User: I have a minibinder for a BclA C-terminal domain-containing protein.

The target sequence is MTNSNVFNQSNGPLYTQLTNTFSTPGIESTPEGGAAAAGSNFALTTSNVSIGAGLNLLLQVANSVGSGRTLYVSRISGGTTAAATLIVYSGGTITGGTTPTPVNTLLGNANTSVMTTRQINGTLTGTSTILLSIPLTAGIYMLSLNGSIIVPPGQTLTISTGTGAQTAAINLSWWEF

The starting design is SKEERERNIYERMQFYQYMFQLVQRLYQEEMRKFKEQGISDNSPPTQEQRQDFQRKKRRFEEKMRELQRELEEVQQ

Here is the predicted structure of the unmutated complex.
């Protein structure tokens, strides 16, 4: 038996009413652009890294439990000096390495990312699930995701250029809400 | 210019409104999934989702009030 004595009330109309308060028809912006203007868009780079044979360049962003924000991936880009494989994982563990600092893409804005970051020239361990796997030729690469990969508190995103001796870079941009 | 400042404010308002629409839709979908799985309304996962939604709702409302004040100042 459902709880039939409890009225189901929707708060949907309130959201629609807020939409109409702008009174400015025809203004369009992308979520990434709006996020940047609001000081909520961030960029992270590994810089160029020389990768050893059998090793990976790995970049990881983790959203800690209790952070109060959700991460929406905007773009993954970079370059490789040899053929490689761009792999995007849910999860995984990086032991060691360094902690690159996300930068607010509204230059001069004081808002900082709440995400935990790590990069390594090494190996990914632990439990992970592949979200994307894309073969790359040597050169630049760019993957526009426009918020289609979402990392809520408690989840981790990891990016690899695959194994192989070479020089590579990974750049990740995202907004937080 | 006045027009450029107004456009910036509207762009930020559109971002927050878009994000809250998305957050509300995701919350409603997650609550539907919990109900289908027989997860109690008082369980920790359900309470965590409700608290997260309320926190984001408060943040959205605060930001919209700030932007409305900024808009009023620019339009004077």
């Amino acid at each position: 038996m459902t709880n039939s004595n409890v009225f189901n009330q929707s708060n949907g109309p309130l959201y629609t009413q807020l939409t109409n308060t702008f009174s400015t028809p025809g203004i369009e912006s992308t979520p990434e652009g709006g996020a940047a203007a609001a000081g909520s868009n961030f960029a992270l780079t590994t810089s160029n890294v020389s990768i050893g044979a059998g090793l990976n360049l790995l970049l990881q962003v983790a959203n800690s439990v209790g952070s109060g924000r959700t991460l929406y991936v905007s773009r993954i880009s970079g370059g490789t000096t040899a053929a490689a494989t761009l792999i995007v994982y849910s999860g995984g563990t990086i032991t060691g390495g360094t902690t690159p600092t996300p930068v607010n893409t509204l230059l001069g804005n004081a808002n900082t990312s709440v995400m935990t970051t790590r990069q390594i020239n090494g190996t990914l361990t632990g439990t992970s699930t592949i979200l994307l796997s894309i073969p790359l030729t040597a050169g630049i690469y760019m993957l526009s995701l426009n918020g289609s990969i979402i990392v809520p508190p408690g989840q981790t995103l990891t990016i690899s250029t695959g194994t192989g001796a070479q020089t590579a870079a990974i750049n990740l941009s995202w907004w937080e809400f | 210019s006045k027009e450029e400042r107004e456009r910036n404010i509207y762009e930020r308002m559109q971002f927050y409104q878009y994000m809250f629409q998305l957050v509300q839709r995701l919350y409603q979908e997650e609550m539907r999934k919990f109900k289908e799985q027989g997860i109690s309304d008082n369980s920790p996962p359900t309470q965590e989702q409700r608290q997260d939604f309320q926190r984001k709702k408060r943040r959205f409302e605060e930001k919209m009030r700030e932007l409305q004040r900024e808009l009023e100042e620019v339009q004077q």

How does it sit?

Expert: All structures and binding outcomes here are computed rather than measured. The binder's first helix makes most of the contact. Its F15 lies against target G34, A35, A38, S40 and W175, its Y16 against A38 and F177, and its M19 against Y72, W175 and F177. From the second helix, K56 and R59 hydrogen-bond to target T70 and the G68 backbone, respectively.

User: Binder N8 grazes target A37, and Y18 rests on target P31. Is N8H with Y18I predicted to improve on the start?

Expert: No, it is a large step backward, with no reliable pose. Losing an aromatic ring against proline may hurt, but either mutation could be responsible.

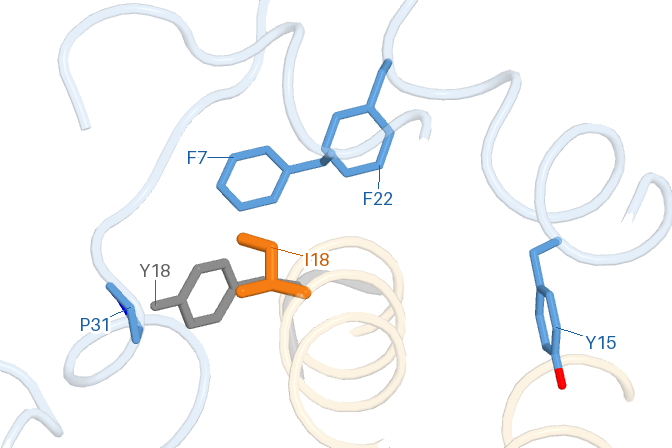
Y18I near target F7, Y15, F22 and P31, with the old side chain gray, the new one orange and target residues blue. Only one of the repeated predictions is pictured each time, with dashes for its possible hydrogen bonds; the discussion ignores those that don't recur across predictions.

User: Binder E62 has no lasting target contact. Can E62R out-bind the running best?

Expert: No, the prediction is a tie, so the start stays. The pose shifts, but arginine finds no partner either, which probably explains why reversing the charge matters little.

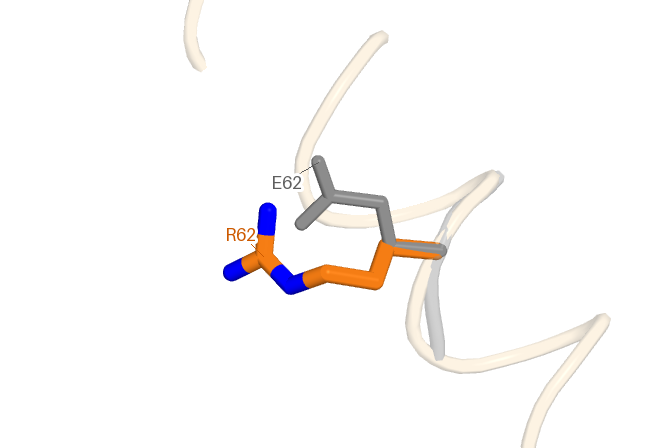
E62R, with the old binder overlaid on the new pose and no target residue close enough to draw.

User: Binder L26 brushes target Y72 and I150, and F60 sits against target L18. If built, would the L26M, F60Y mutant beat the running best?

Expert: Most likely, yes, and both mutations carry forward. In a shifted pose, M26 just reaches target I150 and Y60 grazes target F177. Such light contacts do not explain the gain.

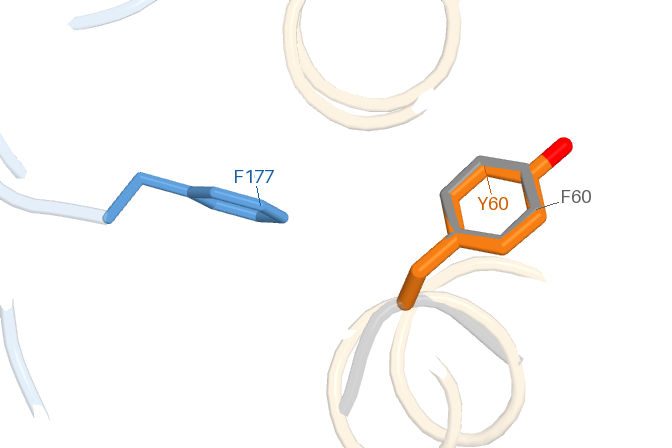
F60Y beside target F177, with the old binder overlaid on the new pose.

User: Binder E11 now lies against target G34, and Y18 against P31. Does E11Q with Y18K tend to improve or spoil binding?

Expert: It tends to spoil predicted binding, so both are dropped. The pose moves, and Q11 hydrogen-bonds to the target's G33 backbone while touching G34 and A37. K18 loses the proline contact, a plausible but unisolated cause.

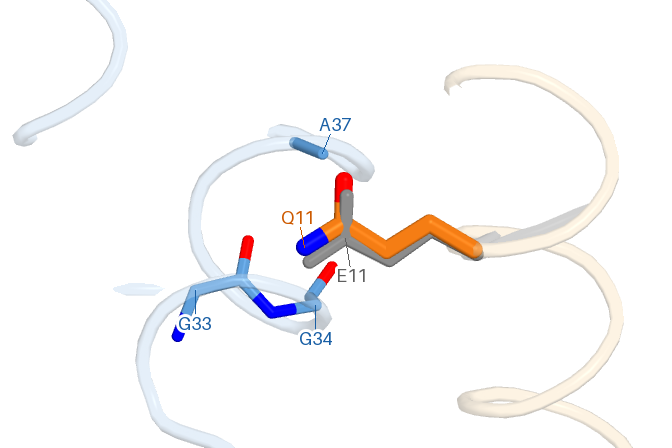
E11Q near target G33, G34 and A37, with the old binder overlaid on the new pose.

User: Binder Y60 only grazes target F177. Is Y60M better, worse or the same?

Expert: Worse in the prediction, so tyrosine stays. M60 brushes target L14, and the pose shifts. Binder Q14 and F15 gain contacts, but K56 and R59 lose their hydrogen bonds to target T70 and G68, which may be the greater cost.

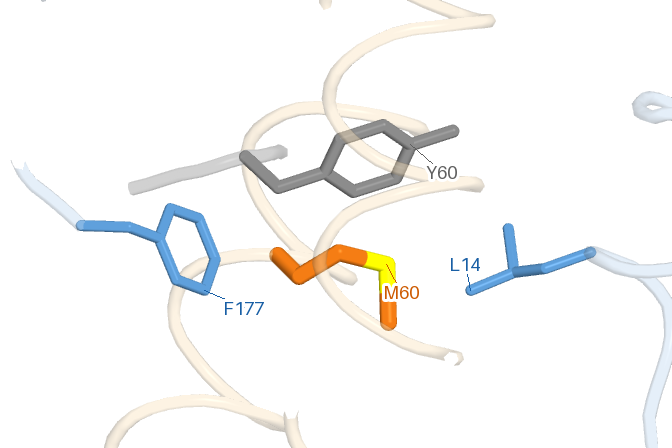
Y60M near target L14 and F177.

User: Binder M19 nestles against target Y72, W175 and F177. What does M19Y do to predicted binding?

Expert: Negative, and strongly so. No dependable pose emerges, and methionine stays. Its flexible, unbranched chain probably fits among those rings in a way rigid tyrosine cannot.

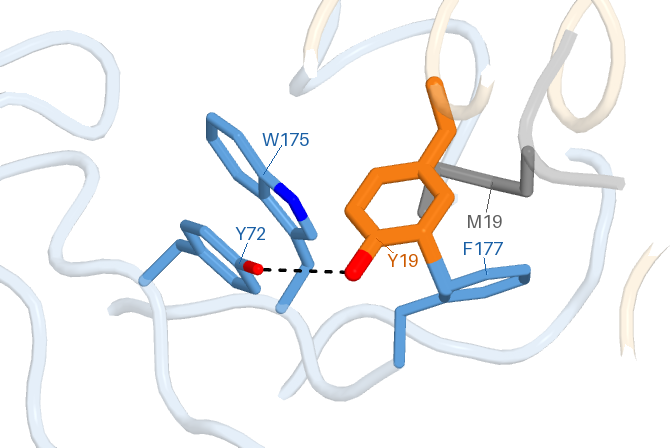
M19Y among target Y72, W175 and F177.

User: Binder R55 lies against target G68. Is R55Y a predicted improvement?

Expert: No, it is a big step backward and is discarded. Y55 hardly reaches G68, and the pose shifts. Binder F15 gains target F177, but K56 loses it, and R59 loses its bond to G68. The ring may sit poorly against this loop.

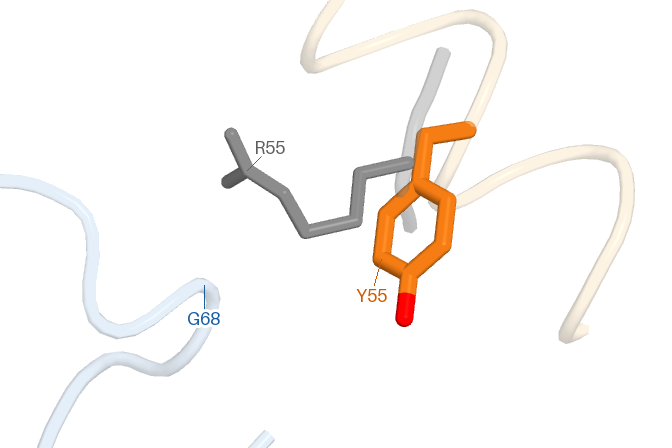
R55Y beside target G68.

User: Binder F20 and Y60 both skim target F177. Can F20Y with Y60A out-bind the running best?

Expert: Yes, it is predicted to, and it takes over. The binder repositions, with Y20 and A60 both meeting target F7. A large side chain seems unnecessary at 60, though neither mutation can claim the gain alone.

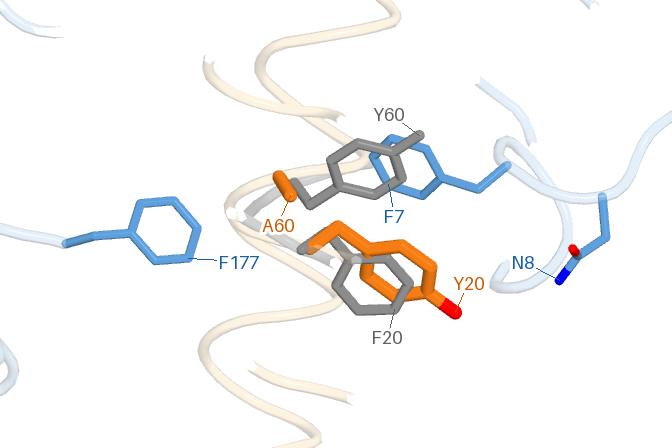
F20Y and Y60A near target F7, N8 and F177, with the old binder overlaid on the new pose.

User: Binder Y16 covers target A38 and F177. Would a Y16V mutant beat the running best?

Expert: Probably not; it is expected to fall far short, so Y16 stays. V16 holds no contact, and as the pose shifts, target F177 trades binder K56 for F15. Valine is probably too short to replace the ring.

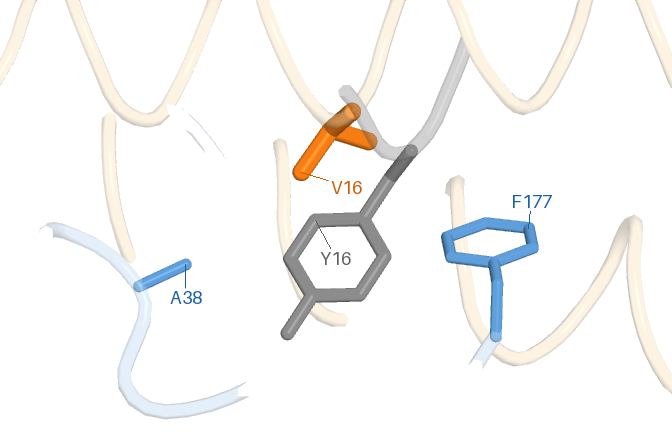
Y16V near target A38 and F177.

User: Binder R12 rests on target A37 and A38, Q21 has no regular partner, and K56 bonds to target T70 and touches F177. Do R12L, Q21F and K56Y together help or spoil binding?

Expert: They badly spoil predicted binding, leaving no trustworthy pose, and none is kept. Removing two long, positively charged side chains from the interface may be why, but the three effects cannot be separated.

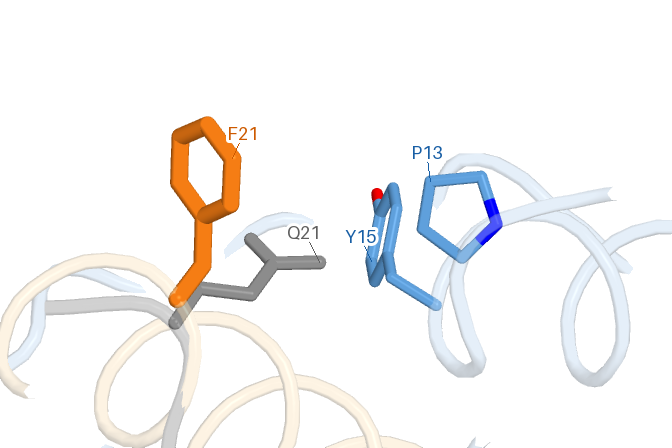
Q21F near target P13 and Y15, with the mutant overlaid on the earlier design's pose.

User: Binder F15 contacts target G34, A35, A38, S40 and W175, and A60 contacts target F7. Is F15I with A60S better, worse or the same?

Expert: Far worse by prediction, with no settled pose, so both are dropped. Branched isoleucine probably cannot cover those small target residues as a flat ring does, though A60S may contribute.

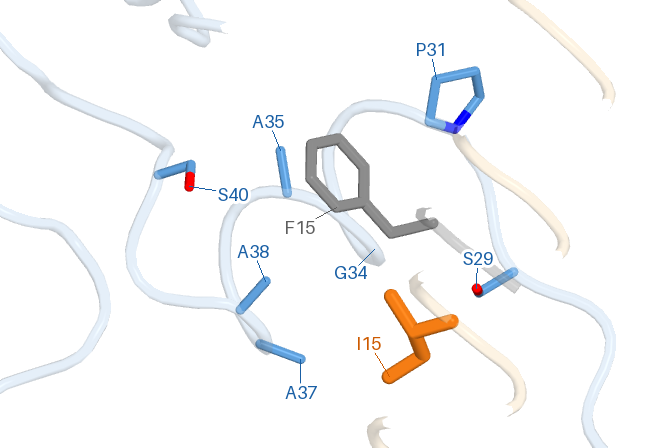
F15I near target residues including G34, A35, A38 and S40.

User: Binder E11 currently touches target S29, G34 and A37. What is the predicted effect of E11M?

Expert: Positive, and it joins the running best. M11 lies against target S29 and A37, where an uncharged chain may suit better than a carboxylate. The pose also shifts: binder Q21 hydrogen-bonds to target T21 and the N20 backbone, while binder Y20 leaves target F7.

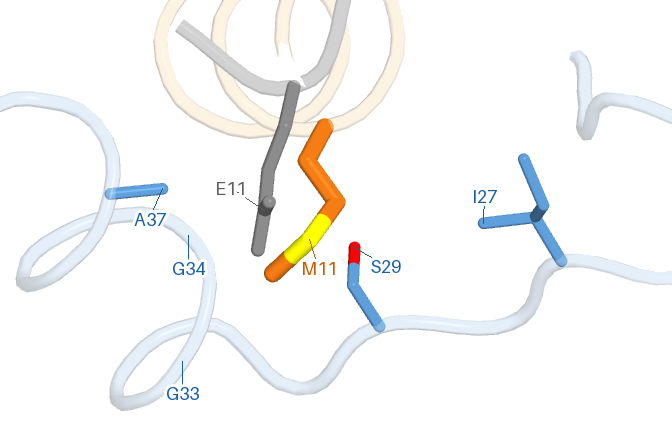
E11M near target I27, S29, G33, G34 and A37.

User: Binder V23 sits against target F177, and R55 now just skims target G68. Is V23S with R55M a predicted improvement?

Expert: No, it is roughly equal, so neither is adopted here. S23 loosens against F177 while M55 settles onto G68. Binder Q14 gains target F22, and R59 gains F177. The gains and loss may cancel.

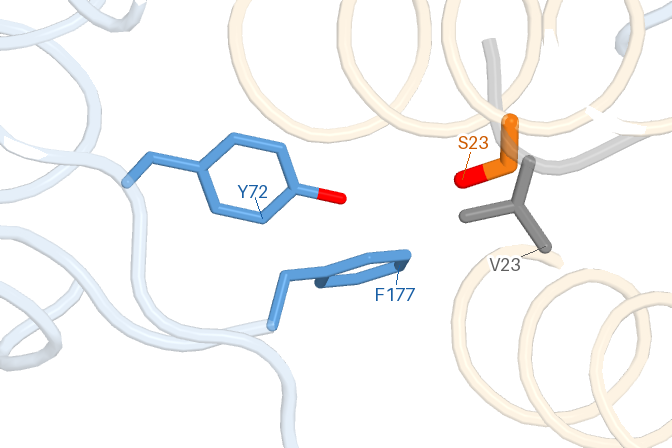
V23S near target Y72 and F177.

User: Binder Q14 hydrogen-bonds to target S29, and M19 still meets target Y72, W175 and F177. Can Q14H with M19F out-bind the running best?

Expert: No, it falls far short in the prediction, without a credible pose, and is set aside. This echoes M19Y, suggesting that rings fit badly at 19, although Q14H could also hurt.

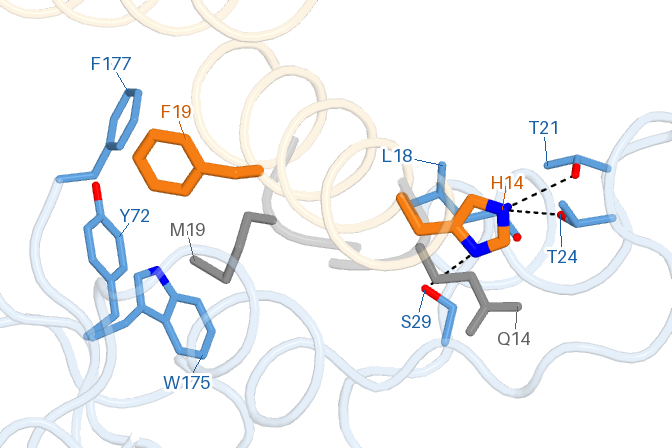
Q14H and M19F near target residues including T24, S29, Y72, W175 and F177.

User: Binder L22 rests on target Y72, R55 skims target G68, and L67 makes no sustained contact. Would a mutant with L22T, R55M and L67A beat the running best?

Expert: Most likely, yes, and all three carry forward. T22 only brushes Y72, M55 lies against G68, and A67 stays clear. Binder Q14 gains target F22, F15 gains F177, and R59 bonds to the F177 backbone, while binder Y16 leaves F177 and Q21 loses its bonds. The rearrangement may help, but R55M only tied alongside V23S, so the credit is unclear.

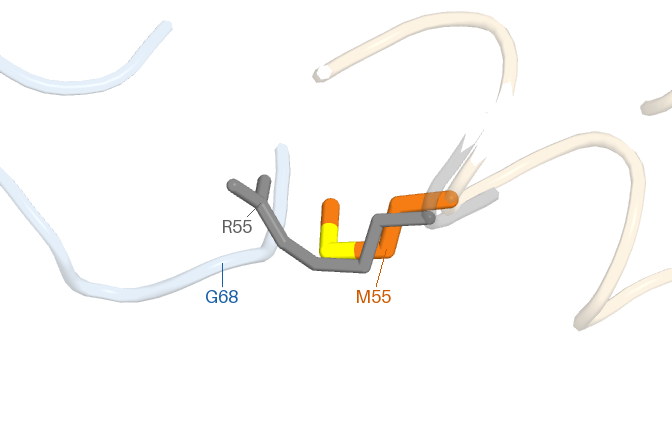
R55M beside target G68.

User: Binder F15 now spans target G34, A35, A38, W175 and F177, and R65 grazes target L14. Does F15V with R65Q improve or spoil binding?

Expert: It severely spoils predicted binding, no convincing pose remains, and both are dropped. As with isoleucine, losing the ring at 15 is the likely cause, though again a second mutation accompanies it.

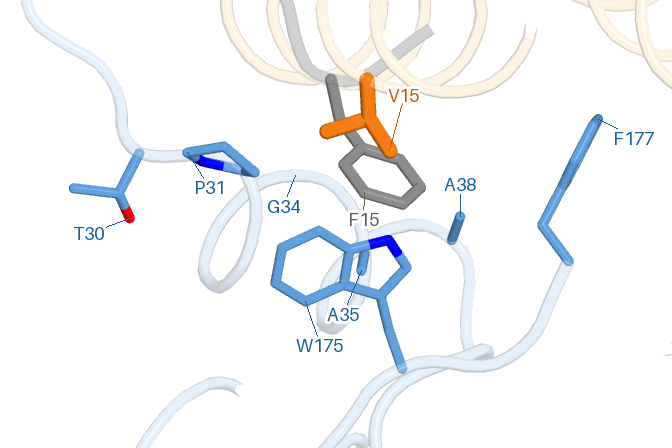
F15V near target residues including G34, A35, A38, W175 and F177.

User: Binder M19 touches target Y72 and F177, Y20 touches target L18 and T19, and Q68 touches target Q17. Are M19I, Y20L and Q68N together better, worse or the same?

Expert: Worse, as modelled, so none is kept. I19 retains only F177, while L20 and N68 lose their partners. Binder Y16 and Y18 gain contacts, but Q14 and K56 each lose one. The shorter side chains probably lack reach.

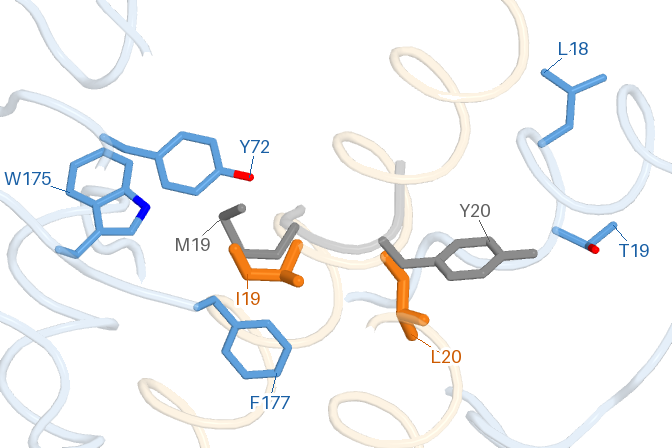
M19I and Y20L near target L18, T19, Y72, W175 and F177.

User: Which design is best overall?

Expert: The one carrying E11M, F20Y, L22T, L26M, R55M, F60A and L67A. Its predicted binding is far better than the start's, and its interface is modelled with confidence.

Its sequence is SKEERERNIYMRMQFYQYMYQTVQRMYQEEMRKFKEQGISDNSPPTQEQRQDFQMKKRRAEEKMREAQRELEEVQQ

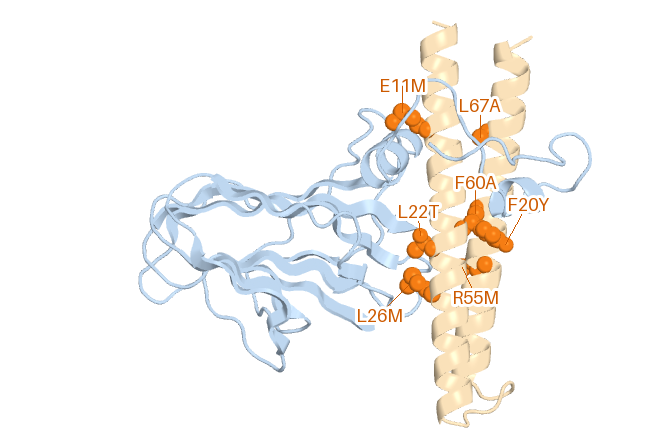
The final complex, with the target pale blue, the binder pale orange and side chains that differ from the start as orange spheres.

User: What does this target want from a binder?

Expert: The predictions favor a largely hydrophobic first-helix face: an aromatic F15 over the target's G34–A38 stretch and W175, flexible M19 against target Y72 and F177, tyrosine at 16 beside target A38, and methionine at 11 near target S29 and A37. Binder Y18 on target P31 and Y20 on target L18 and T19 also look useful, though neither was changed alone.

Around that face, they favor keeping hydrogen bonds from binder Q14 to target T24 and S29, K56 to T70, and R59 to the G68 and F177 backbones. They disfavor rings at binder positions 19 and 55, valine at 16, methionine at 60 and, judging from paired mutations, branched aliphatic side chains at 15.